Substitutions in a nanobody against a Victivallis ATP-binding protein

A tyrosine projecting from a helix marked the site on the target, an ATP-binding protein from Victivallis, possibly just one domain of it. Leucines and acidic residues lay nearby, along with a loop, and the starting nanobody met this surface mainly through CDR2 and CDR3.

Target sequence: MYKEFLFHLPNDIGKLMQLAAEIRQLKEYEDLSPKTQYVLDLALEEMATNIIKYGYDEPGTRTIEISVGFNQKDLRLVLSDDGHEFNPLEAQAPAEAGIEERDIGGMGIYLTRNLVRSMEYERKENRNVLSICIDKE

Starting nanobody: QVQLQESGGGLVQAGGSLRLSCAASGSSFSNRIMGWYRQAPGKEREFVAAIDPLEVTEYADSVKGRFTISRDNAKNTVYLQMNSLKPEDTAVYYCAVKLILDGGNYYWGQGTQVTVSS

In silico complex, binder last:
């Protein structure tokens, strides 16, 4: 059973920083090890910025739904957006040819996949749903 | 803000080695993804190597087995050891840093020239 916190993130990178600050104020976050805090921070930022940058044709007031759940052994990060159907798990393998100018940010997604226990994607009810499980310590 | 200072470039003969350094100033080094990119004249900037705070590394295929990235958190420095250099490695090498939870910002050094003669 997870102790779950729900957030609504406007489609706006500036608001992501405000949301990240709110998450860092949680006792459940503060109780995490520095390693687990880093993995959560990286996963949140990389996956949310990916939705903001690539999930919509136009900037607007669309809302990304974010859930952070904590239990004694792990935590779960879920991002849900109503943008274009996009599975980041299929698009992230770096290709040697054509590495893009933003690859250090794109490397963040790739590194995130190597650091979390699991990432699962599904498209349901016209929303992308990305579920990420992170081991504590 | 983060400021980056590359060093260690120069002229070297094919088959030789160089070690690039990039010293970072500013906020904590432990929450930074750091990397190296390079740009040859008339070409687009390309990825070389990256390392995260947990020392997970990634390399471009063209440099795997020859280049090694590492970091020294006490000195706020990332290194690129370049062995078995080829003329094709000739480029300006740029240090790059991504700060976690800083709005997706990326910071670049001014670059250091590496020239590999045949």
């Amino acid at each position: 059973m997870y102790k779950e916190f729900l957030f609504h993130l406007p489609n706006d990178i500036g608001k992501l920083m405000q949301l990240a600050a709110e998450i860092r104020q949680l006792k459940e976050y503060e109780d995490l090890s520095p390693k687990t805090q880093y993995v959560l921070d990286l996963a949140l930022e990389e996956m949310a910025t990916n939705i903001i940058k690539y999930g919509y044709d136009e900037p607007g007031t669309r809302t990304i739904e974010i859930s952070v759940g904590f239990n004694q052994k792990d935590l779960r990060l879920v991002l849900s957006d109503d943008g274009h159907e996009f599975n980041p798990l299929e698009a992230q393998a770096p290709a040697e040819a054509g590495i893009e100018e933003r690859d250090i940010g794109g490397m963040g997604i790739y590194l995130t996949r190597n650091l979390v226990r699991s990432m699962e994607y599904e498209r349901k009810e016209n929303r992308n749903v990305l579920s990420i499980c992170i081991d504590k310590e | 803000q983060v400021q980056l200072q590359e060093s260690g470039g120069g002229l070297v003969q094919a088959g030789g080695s160089l070690r690039l350094s990039c010293a970072a100033s500013g906020s904590s080094f432990s929450n930074r993804i750091m990397g190296w990119y390079r740009q040859a004249p008339g070409k687009e900037r390309e990825f070389v190597a990256a390392i995260d705070p947990l020392e997970v590394t990634e390399y471009a295929d063209s440099v795997k087995g020859r280049f090694t990235i590492s970091r020294d958190n006490a000195k706020n420095t990332v290194y690129l050891q370049m062995n078995s250099l080829k003329p094709e490695d000739t480029a300006v090498y740029y240090c790059a840093v991504k700060l976690i939870l800083d709005g997706g910002n990326y910071y670049w050094g001014q670059g250091t020239q590496v020239t590999v003669s045949s």

All structures and binding effects described here were computed, and none was measured. Residues are numbered sequentially along each chain, without an antibody numbering scheme. Each step altered the nanobody and was compared with the working design, the best found up to that point.

Step 1. With p.Asp102Ser in CDR3, the score was essentially unchanged, and the working design stood. Asp102 had hydrogen-bonded to the target's Glu45 through its backbone, which serine could in principle also do. No reliable pose emerged to check this.

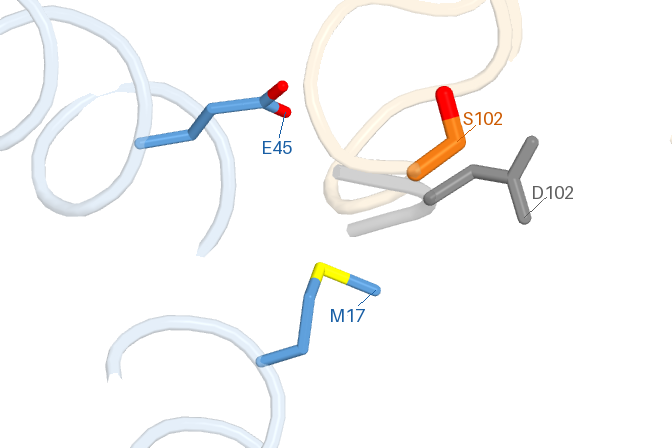
p.Asp102Ser with target Met17 and Glu45, showing the old side chain in gray, the new in orange and target residues in blue. Dashes in these pictures mark polar contacts in a single prediction; the text counts only contacts that most of the models share.

Step 2. The CDR2 substitution p.Pro53Tyr came out about level and was not adopted. Pro53 had rested against the target's Tyr38. The variant's placement was uncertain, leaving open how the much larger ring was accommodated.

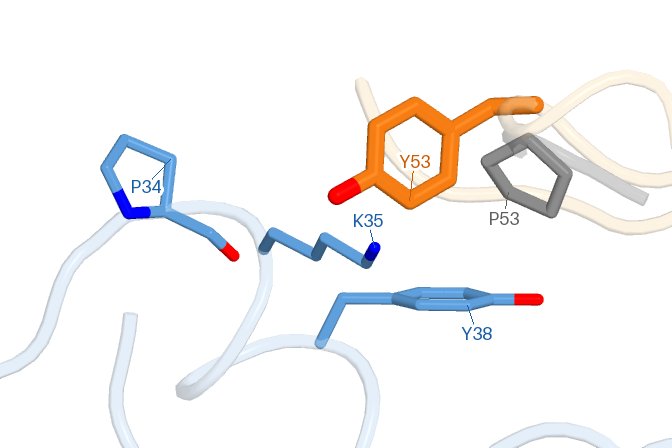
p.Pro53Tyr with target Pro34, Lys35 and Tyr38.

Step 3. Next door, p.Leu54Asn was inferior by the score and was dropped. Leu54 had packed against the target's Lys35 and Tyr38. The variant had no dependable pose, but a polar amide probably suited the lysine's hydrocarbon stem and the aromatic ring less well.

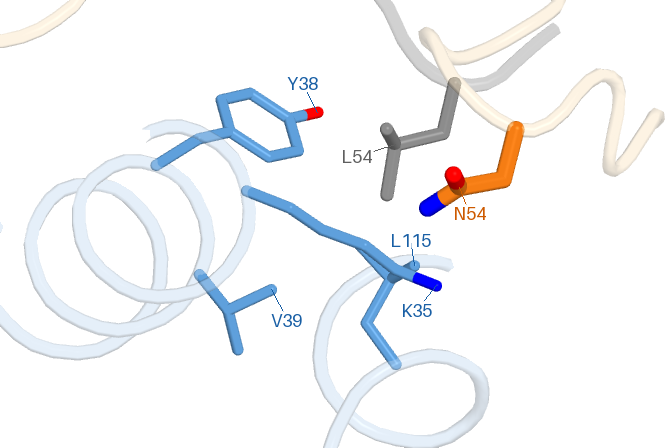
p.Leu54Asn with target Lys35, Tyr38, Val39 and Leu115.

Step 4. Also in CDR2, p.Glu58Ile proved superior by the score and entered the working design. Glutamate had touched the target's Tyr110, whereas isoleucine reached both Tyr110 and Leu111. The nanobody's Leu101 also gained packing against target Glu45. Replacing a charge with hydrocarbon plausibly suited the nonpolar patch at Tyr110 and Leu111.

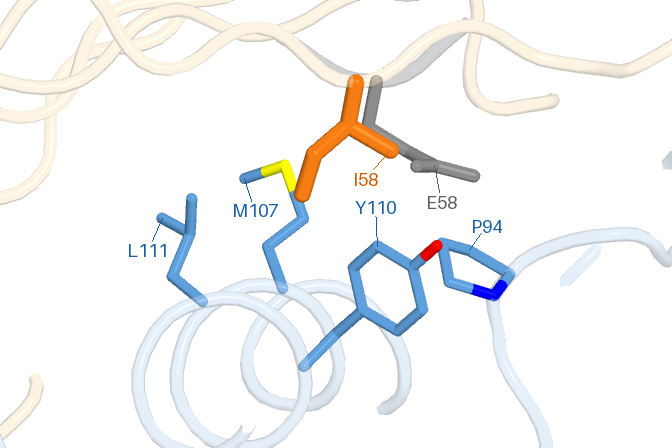
p.Glu58Ile with target Met107, Tyr110 and Leu111.

Step 5. Together, p.Asn105Thr and p.Tyr106Leu in CDR3 left the score about where it was, and neither was kept. Position 105 had no stable contact either way, while position 106 moved from the target's Met107 to its Ile104. As the pose shifted, nanobody Ile33 and Lys98 also met Ile104, but Ala50 left Met107, and Asp102 and Gly103 lost their backbone bonds to target Glu45. Gains and losses may have cancelled.

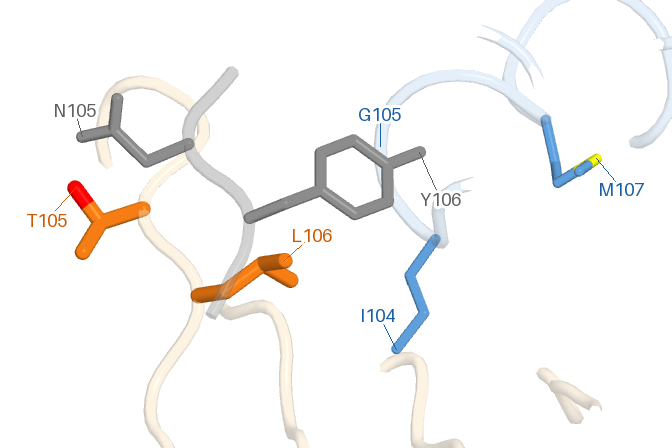
p.Asn105Thr and p.Tyr106Leu with target Ile104, Gly105 and Met107.

Step 6. The score rated p.Ile33Gly in CDR1 far inferior, so isoleucine stayed. It had packed against the target's Leu111. No trustworthy pose was obtained, but removing the side chain likely left a gap against this hydrophobic surface.

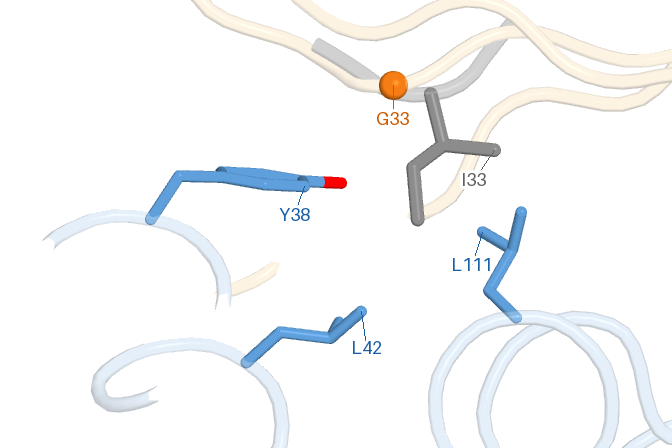
p.Ile33Gly with target Tyr38, Leu42 and Leu111.

Step 7. A variant combining p.Asp52Thr in CDR2 with p.Lys98Tyr in CDR3 was inferior by the score and was discarded. Asp52 had hydrogen-bonded to the target's Tyr38 and packed against it and Leu111, while Lys98 had formed salt bridges with target Glu45 and Glu46. Both charges were removed at once and the pose was unresolved, so neither substitution could be singled out.

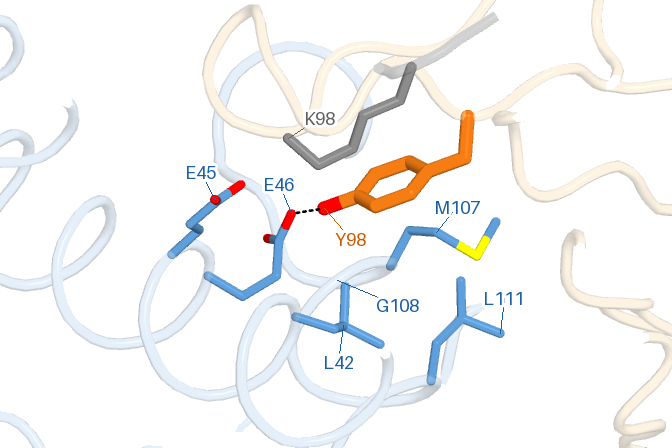
p.Lys98Tyr with target Leu42, Glu45, Glu46 and Leu111.

Step 8. Pairing p.Ile33Met with p.Leu54Phe made no appreciable difference to the score, and the working design was retained. Met33 kept the target's Leu111 and added Leu42 and Met107; Phe54 kept target Lys35 and Tyr38 and added Pro34. Nanobody Phe47 and Ile58 gained contacts too, but Asp52 lost its hydrogen bond to Tyr38 and its packing on Leu111. Larger nonpolar residues seemed tolerable, though their extra reach brought no net benefit.

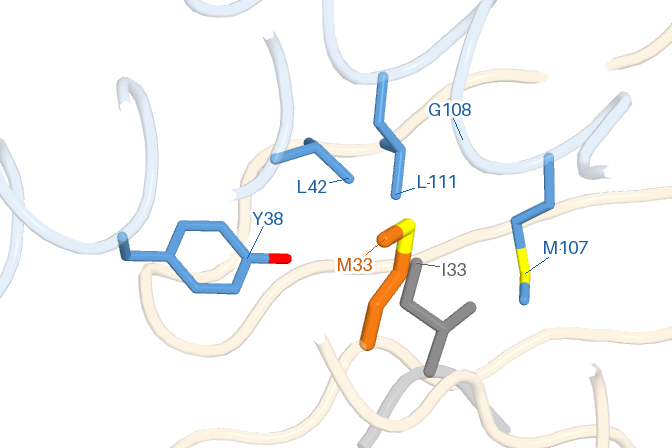
p.Ile33Met with target Leu42, Met107 and Leu111.

Step 9. On its own, p.Lys98Asn was inferior by the score and was set aside. The modelled pose was unreliable, but short, neutral asparagine could not have reproduced lysine's salt bridges to the target's Glu45 and Glu46. Loss of that positive charge may also have contributed in step 7.

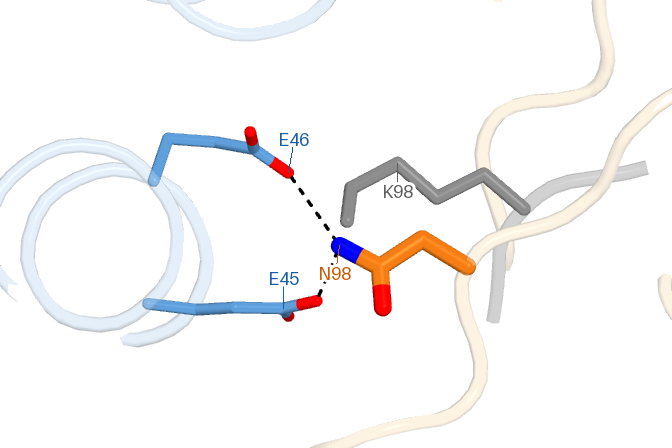
p.Lys98Asn with target Glu45 and Glu46.

Step 10. By the score, p.Asp52Glu was inferior, and aspartate remained. Glutamate preserved the hydrogen bond and packing with the target's Tyr38 but lost Leu111, and nanobody Gly103 lost its backbone bond to target Glu45. With the charge unchanged, the extra methylene presumably disturbed the fit.

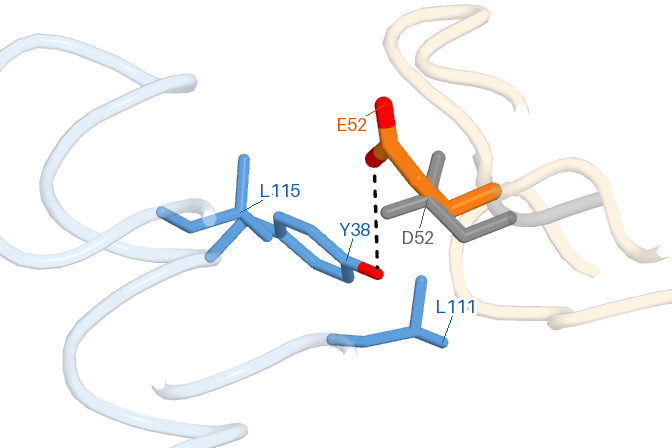
p.Asp52Glu with target Tyr38, Leu111 and Leu115.

Step 11. The CDR3 pair p.Leu99Ser and p.Ile100Thr gave a design inferior by the score, which was not carried forward. Leu99 had only grazed the target's Glu45, whereas Ile100 had nestled against its Tyr38, Asp41 and Leu42. Weaker hydrophobic packing at position 100 was a plausible cause, but the pair was not separated and gave no firm pose.

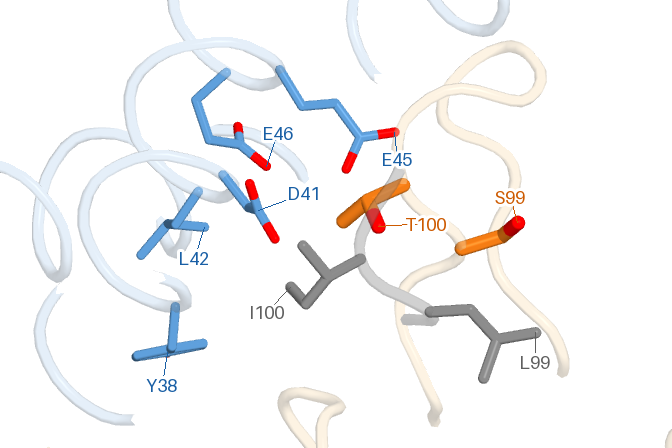
p.Leu99Ser and p.Ile100Thr laid onto the earlier design's pose, with target Tyr38, Asp41, Leu42 and Glu45.

Step 12. Combining p.Asn31Arg in CDR1 with p.Tyr106Leu was superior by the score, and both joined the working design. Asn31 had made no lasting contact. Arginine formed a salt bridge with the target's Asp41 and a hydrogen bond to its Tyr29, despite the like charge of target Arg24 nearby. Position 106 exchanged target Met107 for Glu101 and Ile104, and nanobody Ile33 also reached Ile104. Target Glu45 lost its salt bridge with Lys98 and its backbone bonds from Asp102 and Gly103. The tie in step 5, which included Leu106, hinted that arginine mattered, but neither substitution was tested alone.

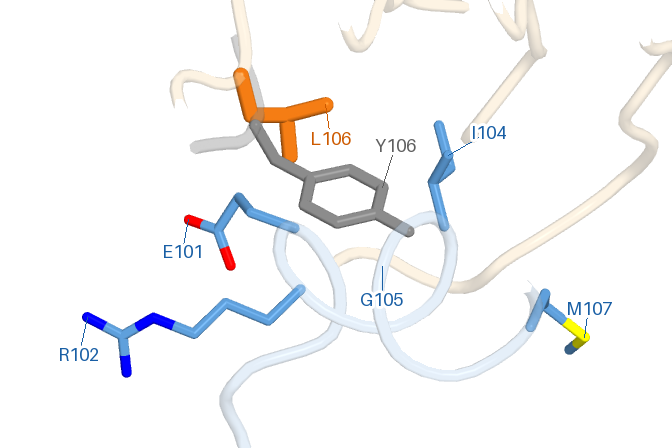
p.Tyr106Leu with target Glu101, Arg102, Ile104 and Met107.

Step 13. With p.Ile33Ser, the design was far inferior by the score and was abandoned. Ile33 had by then been packing against the target's Ile104 and Leu111. Serine yielded no credible pose, but its result, beside those for glycine and methionine, suggested a need for nonpolar bulk here.

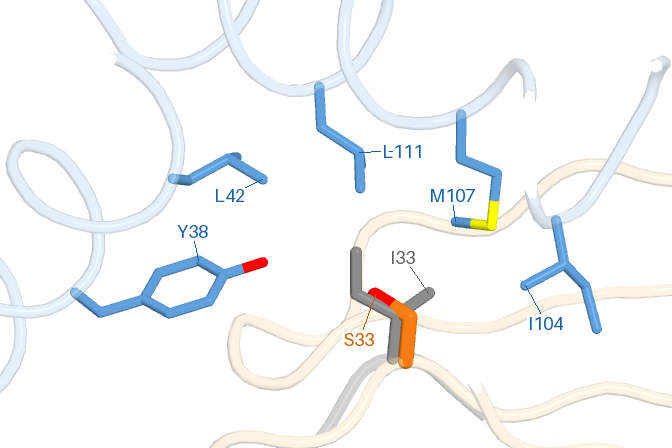
p.Ile33Ser with target Leu42, Ile104 and Leu111.

Step 14. In CDR3, p.Gly104Arg ranked as superior by the score and was adopted. Glycine had brushed the target's Glu45, and arginine only skimmed its Arg102, so direct contact did not explain the gain. Elsewhere, nanobody Tyr37 met target Ile99, Val56 met target Tyr110, and Lys98 switched its salt bridge from target Glu46 to Glu45. The loop may have settled differently without glycine.

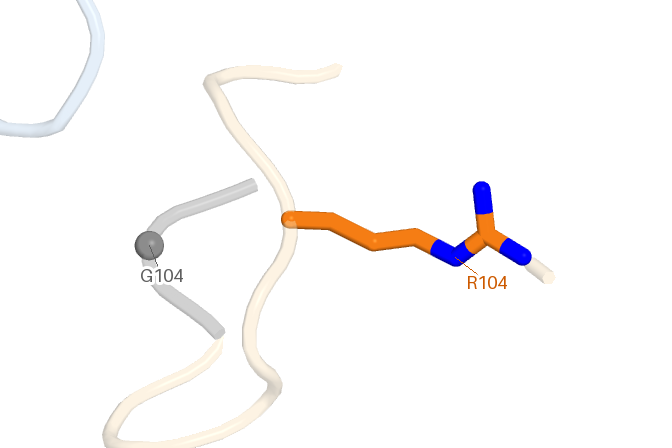
p.Gly104Arg, with the old binder laid onto the new pose and no target residue near enough to draw.

Step 15. The substitution p.Leu99Ile was superior by the score and was kept. Leucine's faint contact with the target's Glu45 disappeared, and isoleucine found no steady partner, although nanobody Leu106 gained packing against target Arg102. Any benefit was probably indirect, perhaps from the β-branched side chain steadying CDR3.

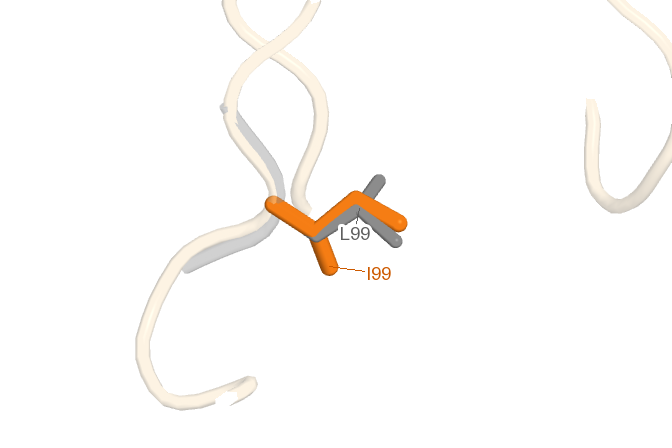
p.Leu99Ile, with no target residue near enough to draw.

Step 16. Tried on this newer background, p.Asp52Glu was inferior by the score, leaving the working design unchanged. Glutamate retained the hydrogen bond to the target's Tyr38 and the packing on Tyr38 and Leu111. However, nanobody Ile33, Leu101 and Asn105 lost contact with target Leu111, Met17 and Glu101, respectively. As in step 10, the longer side chain appeared to unsettle other parts of the interface.

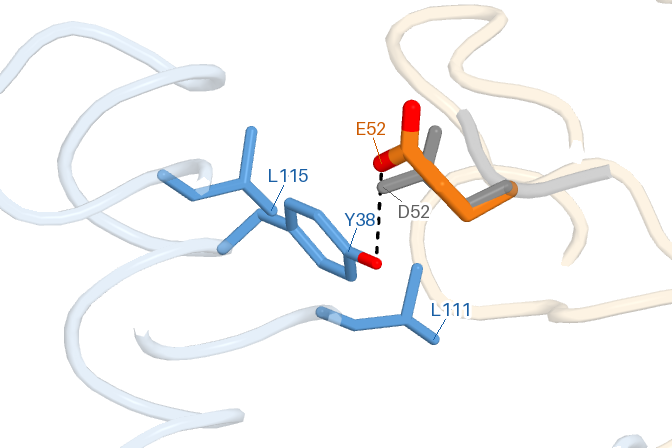
p.Asp52Glu with target Tyr38, Leu111 and Leu115.

The best design overall came from step 15 and carried p.Asn31Arg, p.Glu58Ile, p.Leu99Ile, p.Gly104Arg and p.Tyr106Leu. It was far superior to the starting nanobody by the score, and its interface was predicted with moderate confidence.

Final nanobody: QVQLQESGGGLVQAGGSLRLSCAASGSSFSRRIMGWYRQAPGKEREFVAAIDPLEVTIYADSVKGRFTISRDNAKNTVYLQMNSLKPEDTAVYYCAVKIILDGRNLYWGQGTQVTVSS

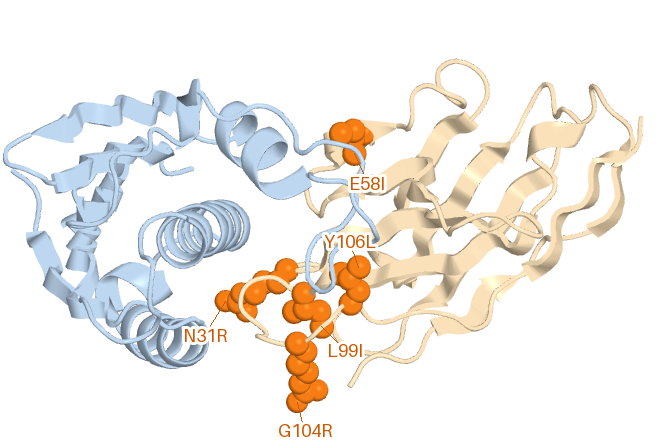
The final complex, with the target in pale blue, the nanobody in pale orange and side chains differing from the start as orange spheres.

The predictions favored a binder that covered the target's Tyr38, Leu42, Met107 and Leu111 with nonpolar side chains. Bulk at binder position 33 mattered most, with Leu54, Ile58 and probably Ile100 extending the cover. Around it, they favored a short aspartate at 52 bonding to target Tyr38, a lysine at 98 facing target Glu45, and Arg31 reaching target Asp41 and Tyr29, adopted together with Leu106 against the target's loop. Binder Leu101, never varied, lay against target Leu16, Met17 and Ala20, while the binder's Ile99 and Arg104 seemed to help indirectly. The changes to avoid, on these predictions, were a tiny residue at 33, a polar one at 54, a longer acid at 52, loss of the charge at 98, and small polar residues at 99 and 100 together.